# Antibody substitutions against a *Lysinibacillus* heme oxygenase

The site on staphylobilin-producing heme oxygenase 1 from *Lysinibacillus* poses a mixed chemical problem. Hydrophobic side chains on helices and strands lie among charged ones, mostly acidic, so a binder must cover nonpolar surface without burying unpaired charges. All structures and binding effects here are computed, and none has been measured.

Target: MITVTNRFLLKKGFAHKMAPLFTTDKTLLNWEGFHKVEVNICSEPENHDEMNVMMFWDTIEQFEAWRESDDFIKLHRRERIANKENSESSPIISNRIVISEIAASLVK

Starting antibody Fv: VH: EVKLLESGPGLVAPSESLSITCTISGFNMEAAEMSWIRQPPGKGLEWLGVIWPDGNTDFNSLFKSRLSITRDNSKSQVFLEMDSLQTDDTAMYYCAKELVTGIIYYWGQGTSVTVSS VL: EIVMTQSPKFMSTSIGDRVNITCKATQNVGRSVTWYQQKPGQSPQALIFLASMRATGVPARFTGSGSGTDFTLTINNVKSEDLADYFCLQHTQLPYTFGSGTKLEIK

Computed backbone of the complex, before any changes:
Amino acid sequence: MITVTNRFLLKKGFAHKMAPLFTTDKTLLNWEGFHKVEVNICSEPENHDEMNVMMFWDTIEQFEAWRESDDFIKLHRRERIANKENSESSPIISNRIVISEIAASLVK
Amino acid sequence: EVKLLESGPGLVAPSESLSITCTISGFNMEAAEMSWIRQPPGKGLEWLGVIWPDGNTDFNSLFKSRLSITRDNSKSQVFLEMDSLQTDDTAMYYCAKELVTGIIYYWGQGTSVTVSS
Amino acid sequence: EIVMTQSPKFMSTSIGDRVNITCKATQNVGRSVTWYQQKPGQSPQALIFLASMRATGVPARFTGSGSGTDFTLTINNVKSEDLADYFCLQHTQLPYTFGSGTKLEIK
Repeated sequence: MITVTNRFLLKKGFAHKMAPLFTTDKTLLNWEGFHKVEVNICSEPENHDEMNVMMFWDTIEQFEAWRESDDFIKLHRRERIANKENSESSPIISNRIVISEIAASLVK
Repeated sequence: EVKLLESGPGLVAPSESLSITCTISGFNMEAAEMSWIRQPPGKGLEWLGVIWPDGNTDFNSLFKSRLSITRDNSKSQVFLEMDSLQTDDTAMYYCAKELVTGIIYYWGQGTSVTVSS
Repeated sequence: EIVMTQSPKFMSTSIGDRVNITCKATQNVGRSVTWYQQKPGQSPQALIFLASMRATGVPARFTGSGSGTDFTLTINNVKSEDLADYFCLQHTQLPYTFGSGTKLEIK
């Protein structure tokens, strides 16, 4: 099992507004190998918010199949068009994708 | 299932151009990062370049002046063109699909190109 | 450009042995290393990605380790089908660069 985490730096004050957007796509529940997505927020820095969108998948191949799907591309295209119409208002400063192996886990 | 198949000319005369077509299936081209790699006979692998989903390209500087990589998403095809071929351009040419961030993961079977008169 | 120094260039081993193949990067590449197997007459196939993650269908006797600049591919209990060339690749930055390769022969 792996995690795929998109680490966002956001303009201050936007993390809590944006976080729910990453858990609204119910089509994810139908994808083989998908387990969950969690969104973590750190608002401690004064001049930005940090937000991590962490996905849990069985394999990288299953994640990649979803990332390249029509479902994902159509959603991403709509977001690009909306952001272009409000280009100077984008809350995203930067993002970076990190892939990790789950080496150990303790669950109640 | 992901499949990649290269199709090229086989034999090219010195100083002429090479054109190779990679036909793909089993994934959506609109999101795909595609690399080209070659392997001279009995030698190691050389990364030639990548085409990104937006159509932008990056090339190995050794080949940059001679290379073009293009894509046609409607045909599920990626194209490699190389100009001014010499005998040391003789190699097996591969297209490959990257996973996220440069993981060259799915490879085609390759197409052999010989540069000879 | 990051140079990947791979060793050994050639190794002759026996069935059942343990084999280590190393790659050293000229600068820190984190875990952005993929290992490939190329059997005679075949295209390369991914074995290990992100230094230590096994590709689907790869036997557990193949393991990868390392981070930063030093990386190792280990083949435990070598089998006759492991006759191949092995390559590392760094993909932390462009241009992506391969190690020069290791030819593994079985006695």

Numbering is sequential along each chain. Substitutions belong to the antibody's VH or VL, and the residues they contact belong to the target. Each variant is built from, and compared with, the best design so far.

## VH Leu99Ala

The starting design has no reliable pose, so the contacts of Leu99 in CDR-H3 are unknown. Shortening it to alanine decreases predicted affinity. The pose remains uncertain, though lost hydrophobic surface may be responsible.

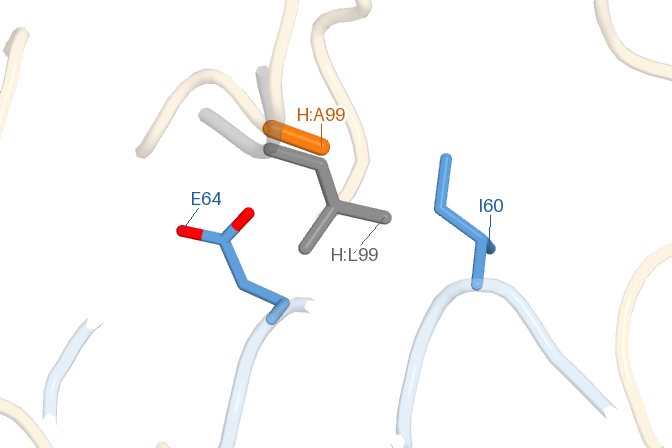
VH Leu99Ala near target Ile60 and Glu64, with the old side chain gray, the new one orange and target residues blue. Here and below, any dashes link polar atoms that lie close in one sampled model; some don't hold up in repeat predictions, and the text doesn't count them.

## VH Leu99Ile/Val100Trp/Tyr106Asn

These CDR-H3 residues likewise have no assignable partners. The variant underperforms in silico. Without a settled pose, the cause cannot be traced.

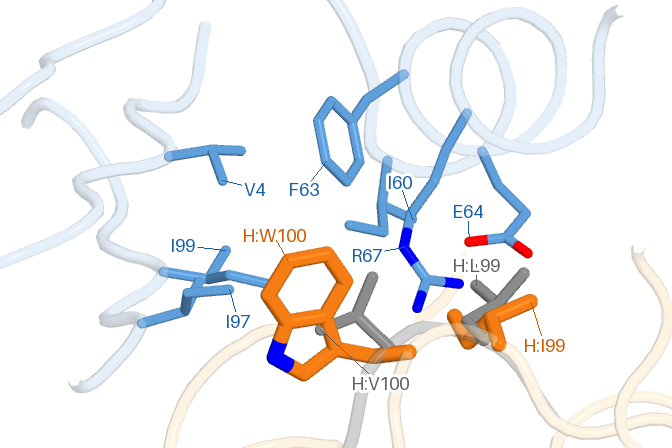
VH Val100Trp and Leu99Ile with target residues including Ile60, Phe63, Arg67 and Ile97.

## VL Met53Trp

A bulky ring replaces a flexible CDR-L2 methionine whose contacts are undetermined. This variant scores below the start. Its placement is also too uncertain to suggest why.

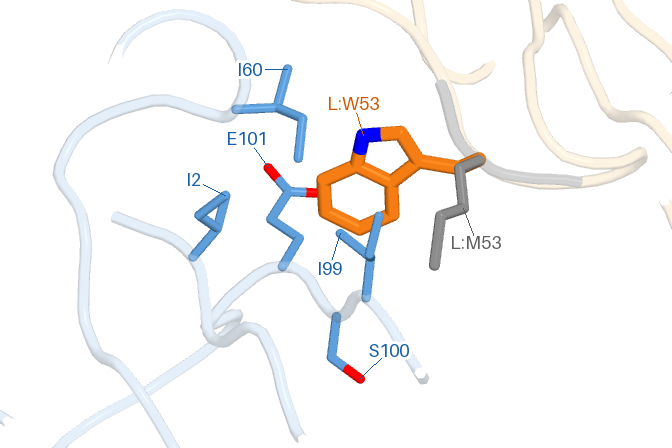
VL Met53Trp near target Ile2, Ile99 and Glu101, with the old binder laid onto the new pose.

## VH Thr101Leu

Thr101 is a small, polar CDR-H3 residue, again without known contacts. With leucine, predicted affinity increases, and the substitution is retained. A defined pose emerges, with Leu101 against Ile97 and Ile99. These strand isoleucines probably suit a longer, wholly nonpolar partner.

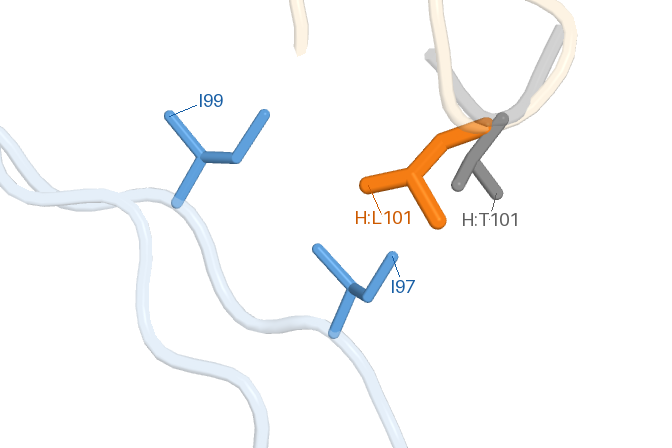
VH Thr101Leu beside target Ile97 and Ile99.

## VH Leu99Arg/Tyr106Val

Leu99 rests on Ile60 and Glu64, while Tyr106 grazes Glu61. The variant is expected to be a much weaker binder. The pose becomes unreliable, perhaps because arginine brings a charge against Ile60, although losing Tyr106 may also matter.

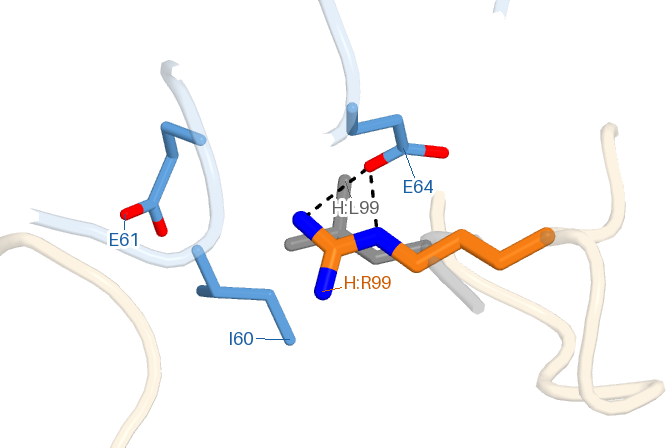
VH Leu99Arg near target Ile60, Glu61 and Glu64.

## VH Glu98Arg/Leu101Tyr and VL Arg31Trp

Glu98 brushes Glu64, Leu101 covers Ile97 and Ile99, and Arg31 hydrogen-bonds to the Ile99 backbone. Predicted affinity decreases. No dependable pose remains; disturbing both strand contacts together is one possible cause.

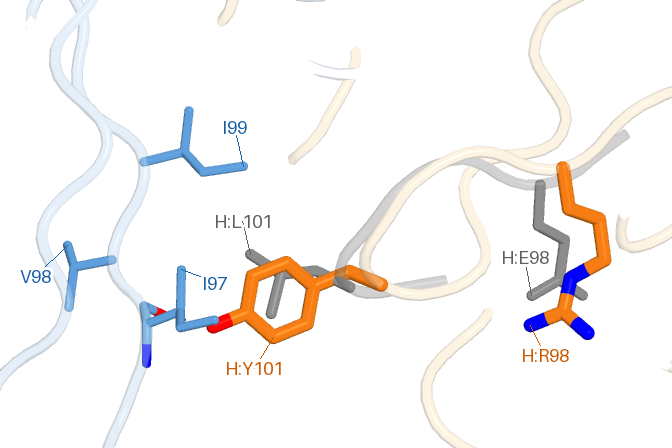
VH Leu101Tyr and Glu98Arg with target Ile97, Val98 and Ile99.

## VH Ala32Ser

Ala32 in CDR-H1 has no persistent partner. Serine scores level with it and is not kept. The hydroxyl hydrogen-bonds to Glu68, perhaps only repaying the cost of displacing water.

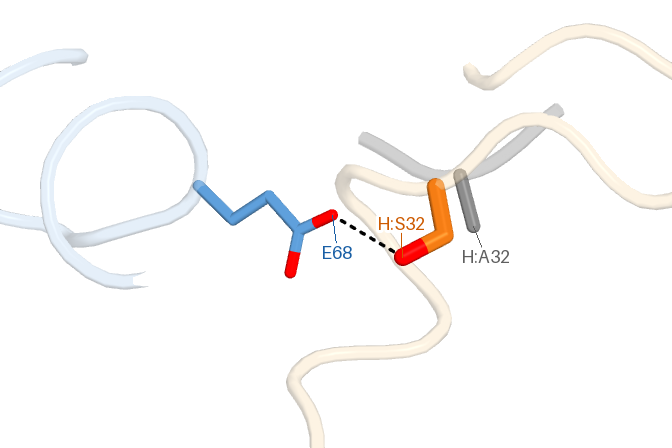
VH Ala32Ser beside target Glu68.

## VH Glu30Arg/Glu98Gln/Leu99Phe

Glu30 makes no lasting contact, Glu98 skims Glu64, and Leu99 lies on Ile60 and Glu64. The variant outperforms the best design so far in silico and replaces it. Arg30 forms a salt bridge with Asp70, Gln98 lightly touches Glu64 and Glu68, and Phe99 extends the packing to Glu61, though VH Asn28 stops packing against Glu68. Removing negative charge near an acidic surface and covering more helix could both help, but no substitution is isolated.

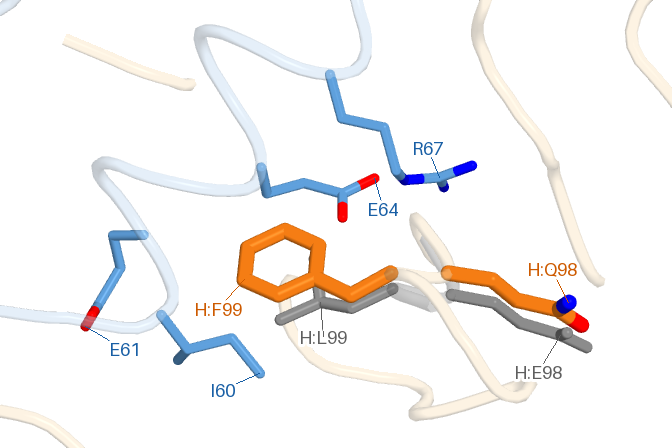
VH Leu99Phe and Glu98Gln with target Ile60, Glu61, Glu64 and Arg67.

## VH Glu33Thr/Phe99Leu/Tyr105Lys

Glu33 pairs with Arg67, Phe99 spans Ile60, Glu61 and Glu64, and Tyr105 lies against Ile60 and Glu61, hydrogen-bonding to the latter. A weaker binder is expected. Lys105 gains a salt bridge to Glu61, but Thr33 touches nothing steadily and Leu99 reaches only Glu64. VH Lys97 also loses its bridge to Glu64. One new ion pair apparently cannot offset these losses and reduced coverage of Ile60.

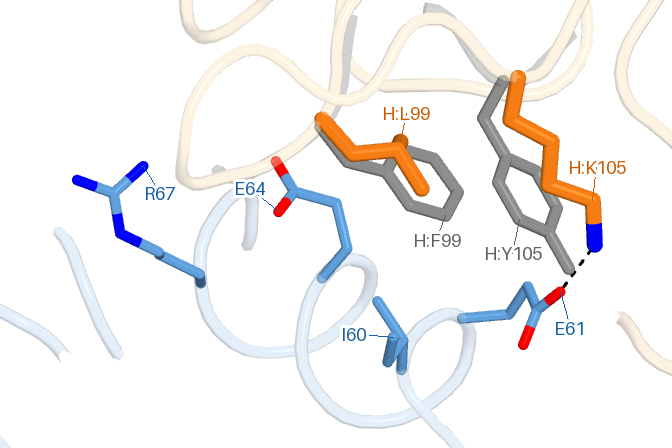
VH Phe99Leu and Tyr105Lys with target Ile60, Glu61, Glu64 and Arg67.

## VH Phe99Thr and VL Leu50Phe

Phe99 covers the helix around Ile60, and Leu50 in CDR-L2 meets Ile99. The variant scores far below the best design so far. Its pose is unresolved, so lost helix packing and crowding at the strand are only possibilities.

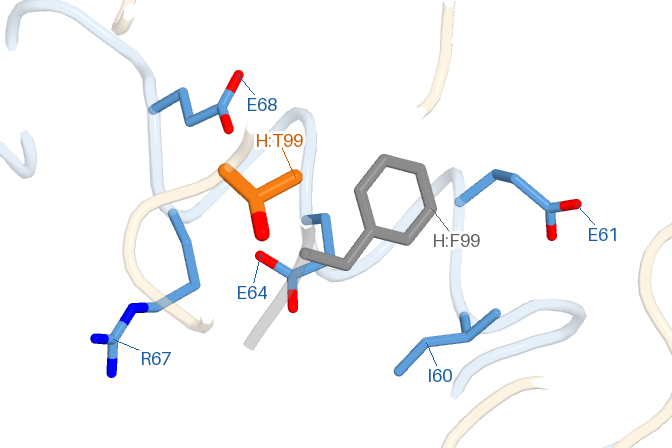
VH Phe99Thr near target Ile60, Glu61 and Glu64.

## VH Asn28Ser/Lys97Ile/Phe99Leu

Asn28 hydrogen-bonds to Asp70 and the Glu68 backbone, Lys97 forms salt bridges with Glu64 and Glu68, and Phe99 sits on Ile60, Glu61 and Glu64. Predicted affinity decreases sharply. Ser28 keeps the backbone bond but misses Asp70, Ile97 of VH disengages, and Leu99 loses Glu61. The bridge from VH Glu33 to Arg67 also disappears. Stripping partners from so many charged groups is probably costly.

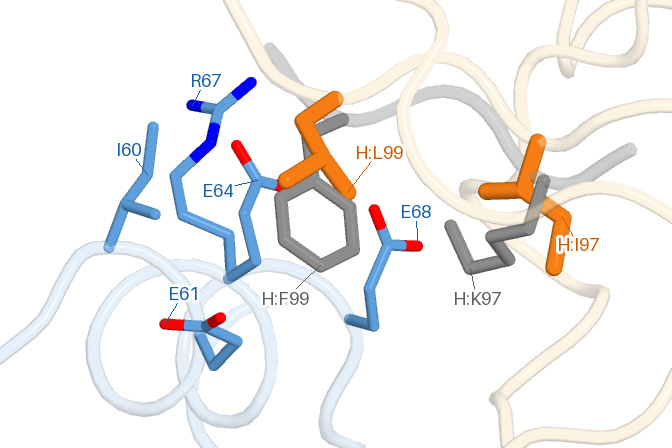
VH Phe99Leu and Lys97Ile with target Ile60, Glu64 and Glu68.

## VH Val100Tyr and VL Arg31Ile/Phe49Asn

Val100 nestles against Phe63, Arg67 and Ile97, with a backbone hydrogen bond to Glu64. Arg31 bonds to the Ile99 backbone, and framework Phe49 meets Ile60. The variant underperforms badly in silico. Tyr100 keeps valine's partners, but both new VL residues lose contact. VL Arg54 gains a salt bridge to Glu101 while VH Glu33 loses Arg67, suggesting that the interface shifts.

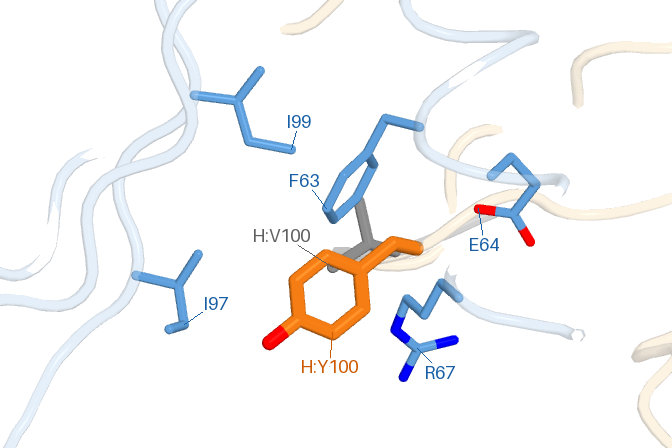
VH Val100Tyr among target Phe63, Glu64, Arg67, Ile97 and Ile99.

## VL Gly30Asp

Gly30 in CDR-L1 does not engage the target. Predicted affinity is essentially unchanged, and glycine stays. Asp30 also finds no partner, while neighboring VL Arg31 loses its bond to Ile99, which may therefore contribute little.

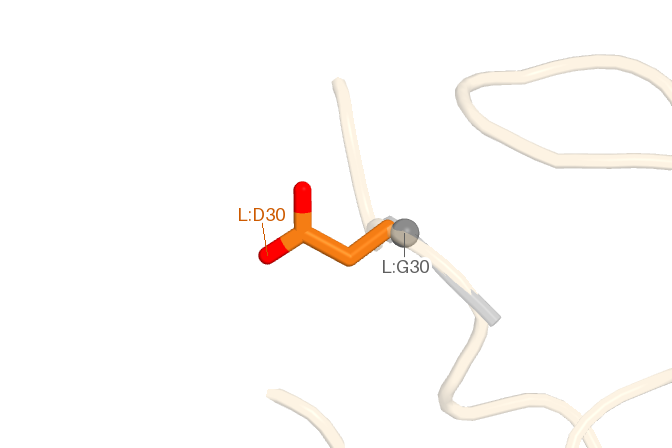
VL Gly30Asp, with no target residue close enough to draw.

## VH Gly55Asp

Gly55 in CDR-H2 also lacks a steady contact. The variant performs comparably in silico and is set aside. Asp55 stays clear of the target, which probably explains the tolerance.

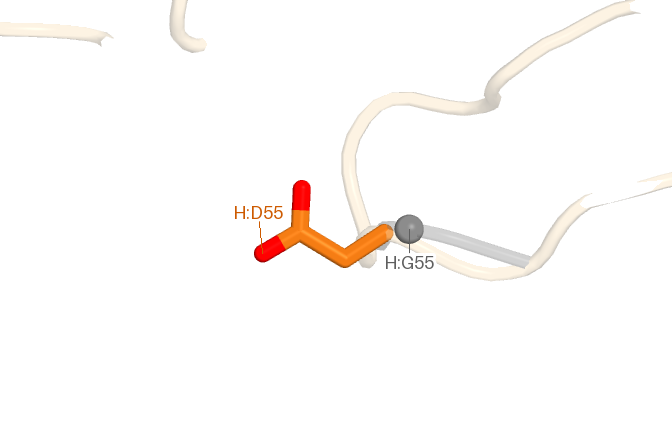
VH Gly55Asp, with no target residue in drawing range.

## VH Ala31Asp/Gln98Asn/Phe99Val

Ala31 rests on Glu68, Gln98 grazes Glu64 and Glu68, and Phe99 covers Ile60, Glu61 and Glu64. The combination scores below the best design so far. Asp31 meets Ile73, Asn98 keeps the light contacts, Val99 retains only Glu64, and VH Glu33 loses Arg67. Reduced packing and added negative charge may both contribute.

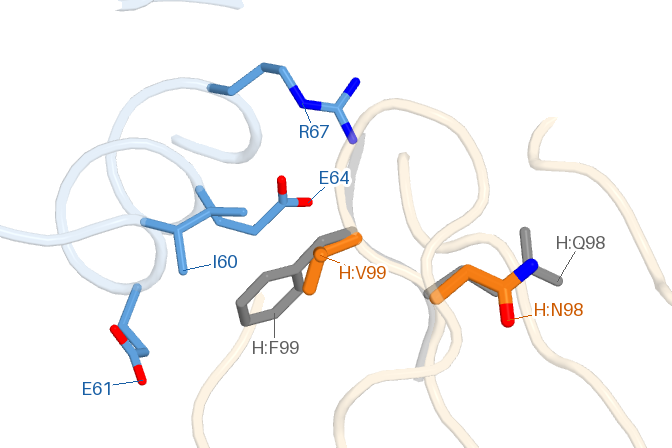
VH Phe99Val and Gln98Asn with target Ile60, Glu61, Glu64 and Arg67.

## VL Leu50Met/Thr56Lys

Leu50 contacts Ile99, and Thr56 hydrogen-bonds to Glu61. Predicted affinity holds about steady, and neither substitution is adopted. Met50 preserves the packing, Lys56 leans on Glu61 without a salt bridge, and VL Arg31 again loses its backbone bond. These hydrogen bonds appear dispensable in this combination.

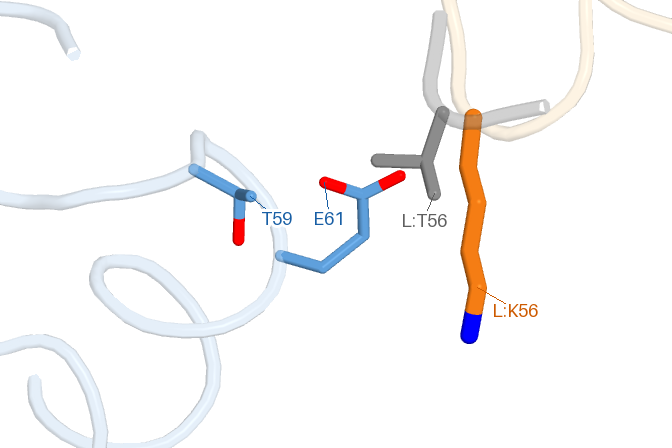
VL Thr56Lys beside target Thr59 and Glu61.

## VH Ala31Gly/Ala32Ser

Ala31 touches Glu68, whereas Ala32 has no stable partner. The variant is expected to be a stronger binder and is carried forward. Both new residues make only glancing contacts, but VH Asn28 adds packing and a backbone hydrogen bond with Glu68, and VH Arg30 settles on Ile73. Glycine may let CDR-H1 sit closer. Serine alone was neutral in an earlier background, but glycine is never tested alone.

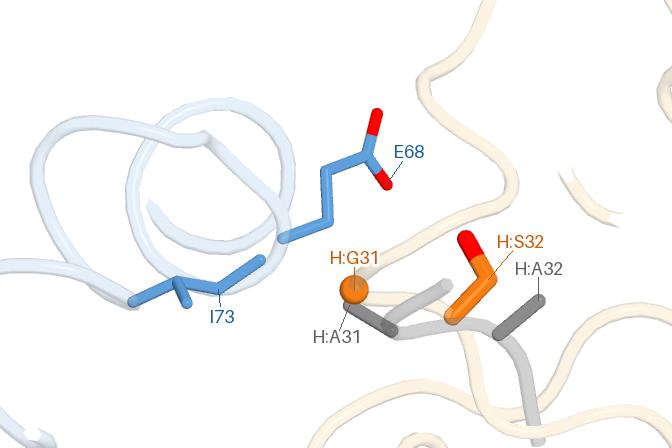
VH Ala31Gly and Ala32Ser near target Glu68 and Ile73.

## VH Val100Phe

Val100 contacts Phe63, Arg67 and Ile97, and its backbone bonds to Glu64. Phenylalanine underperforms it in silico. The ring keeps those partners and VH Ser32 gains a hydrogen bond to Glu68, but VH Leu101 loses Ile97. The extra bulk probably displaces that neighbor.

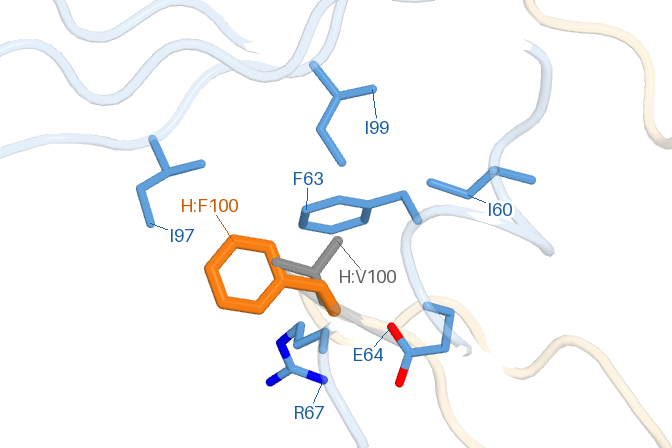
VH Val100Phe among target Phe63, Arg67, Ile97 and Ile99.

## The resulting design

The best design overall carries VH Glu30Arg/Ala31Gly/Ala32Ser/Glu98Gln/Leu99Phe/Thr101Leu, with VL unchanged. It scores far above the start, and its interface is confidently modelled.

Final Fv: VH: EVKLLESGPGLVAPSESLSITCTISGFNMRGSEMSWIRQPPGKGLEWLGVIWPDGNTDFNSLFKSRLSITRDNSKSQVFLEMDSLQTDDTAMYYCAKQFVLGIIYYWGQGTSVTVSS VL: EIVMTQSPKFMSTSIGDRVNITCKATQNVGRSVTWYQQKPGQSPQALIFLASMRATGVPARFTGSGSGTDFTLTINNVKSEDLADYFCLQHTQLPYTFGSGTKLEIK

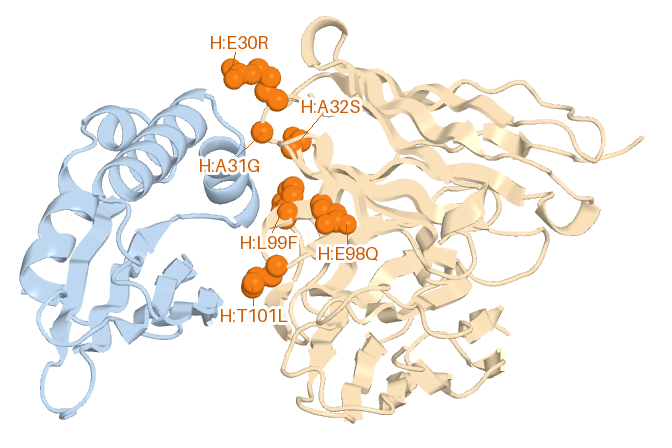
The final complex, with the target pale blue, the binder pale orange and side chains that differ from the start as orange spheres.

## What the predictions favor

The predictions favor a hydrophobic CDR-H3 core: leucine at VH 101 against Ile97 and Ile99, compact valine at VH 100 beside Phe63, and a large nonpolar residue, here phenylalanine, at VH 99 over Ile60. Leucine and valine are supported by single substitutions, while phenylalanine is only tested in combinations. VH Tyr105 and VL Phe49, Leu50 and Met53 extend the packing.

Around this core, the models favor complementary charges: VH Lys97 for Glu64 and Glu68, VH Arg30 for Asp70, and VH Glu33 for Arg67. VH Asn28 supplies hydrogen bonds, apparently helped by small residues at VH 31 and 32.

The results argue against small or charged residues at VH 99, aromatic rings at VH 100, and breaking the salt bridges of VH Glu33 and Lys97, although much of this evidence comes from combined substitutions. An extra peripheral hydrogen bond, or a charge placed away from the target, brings no predicted gain by itself.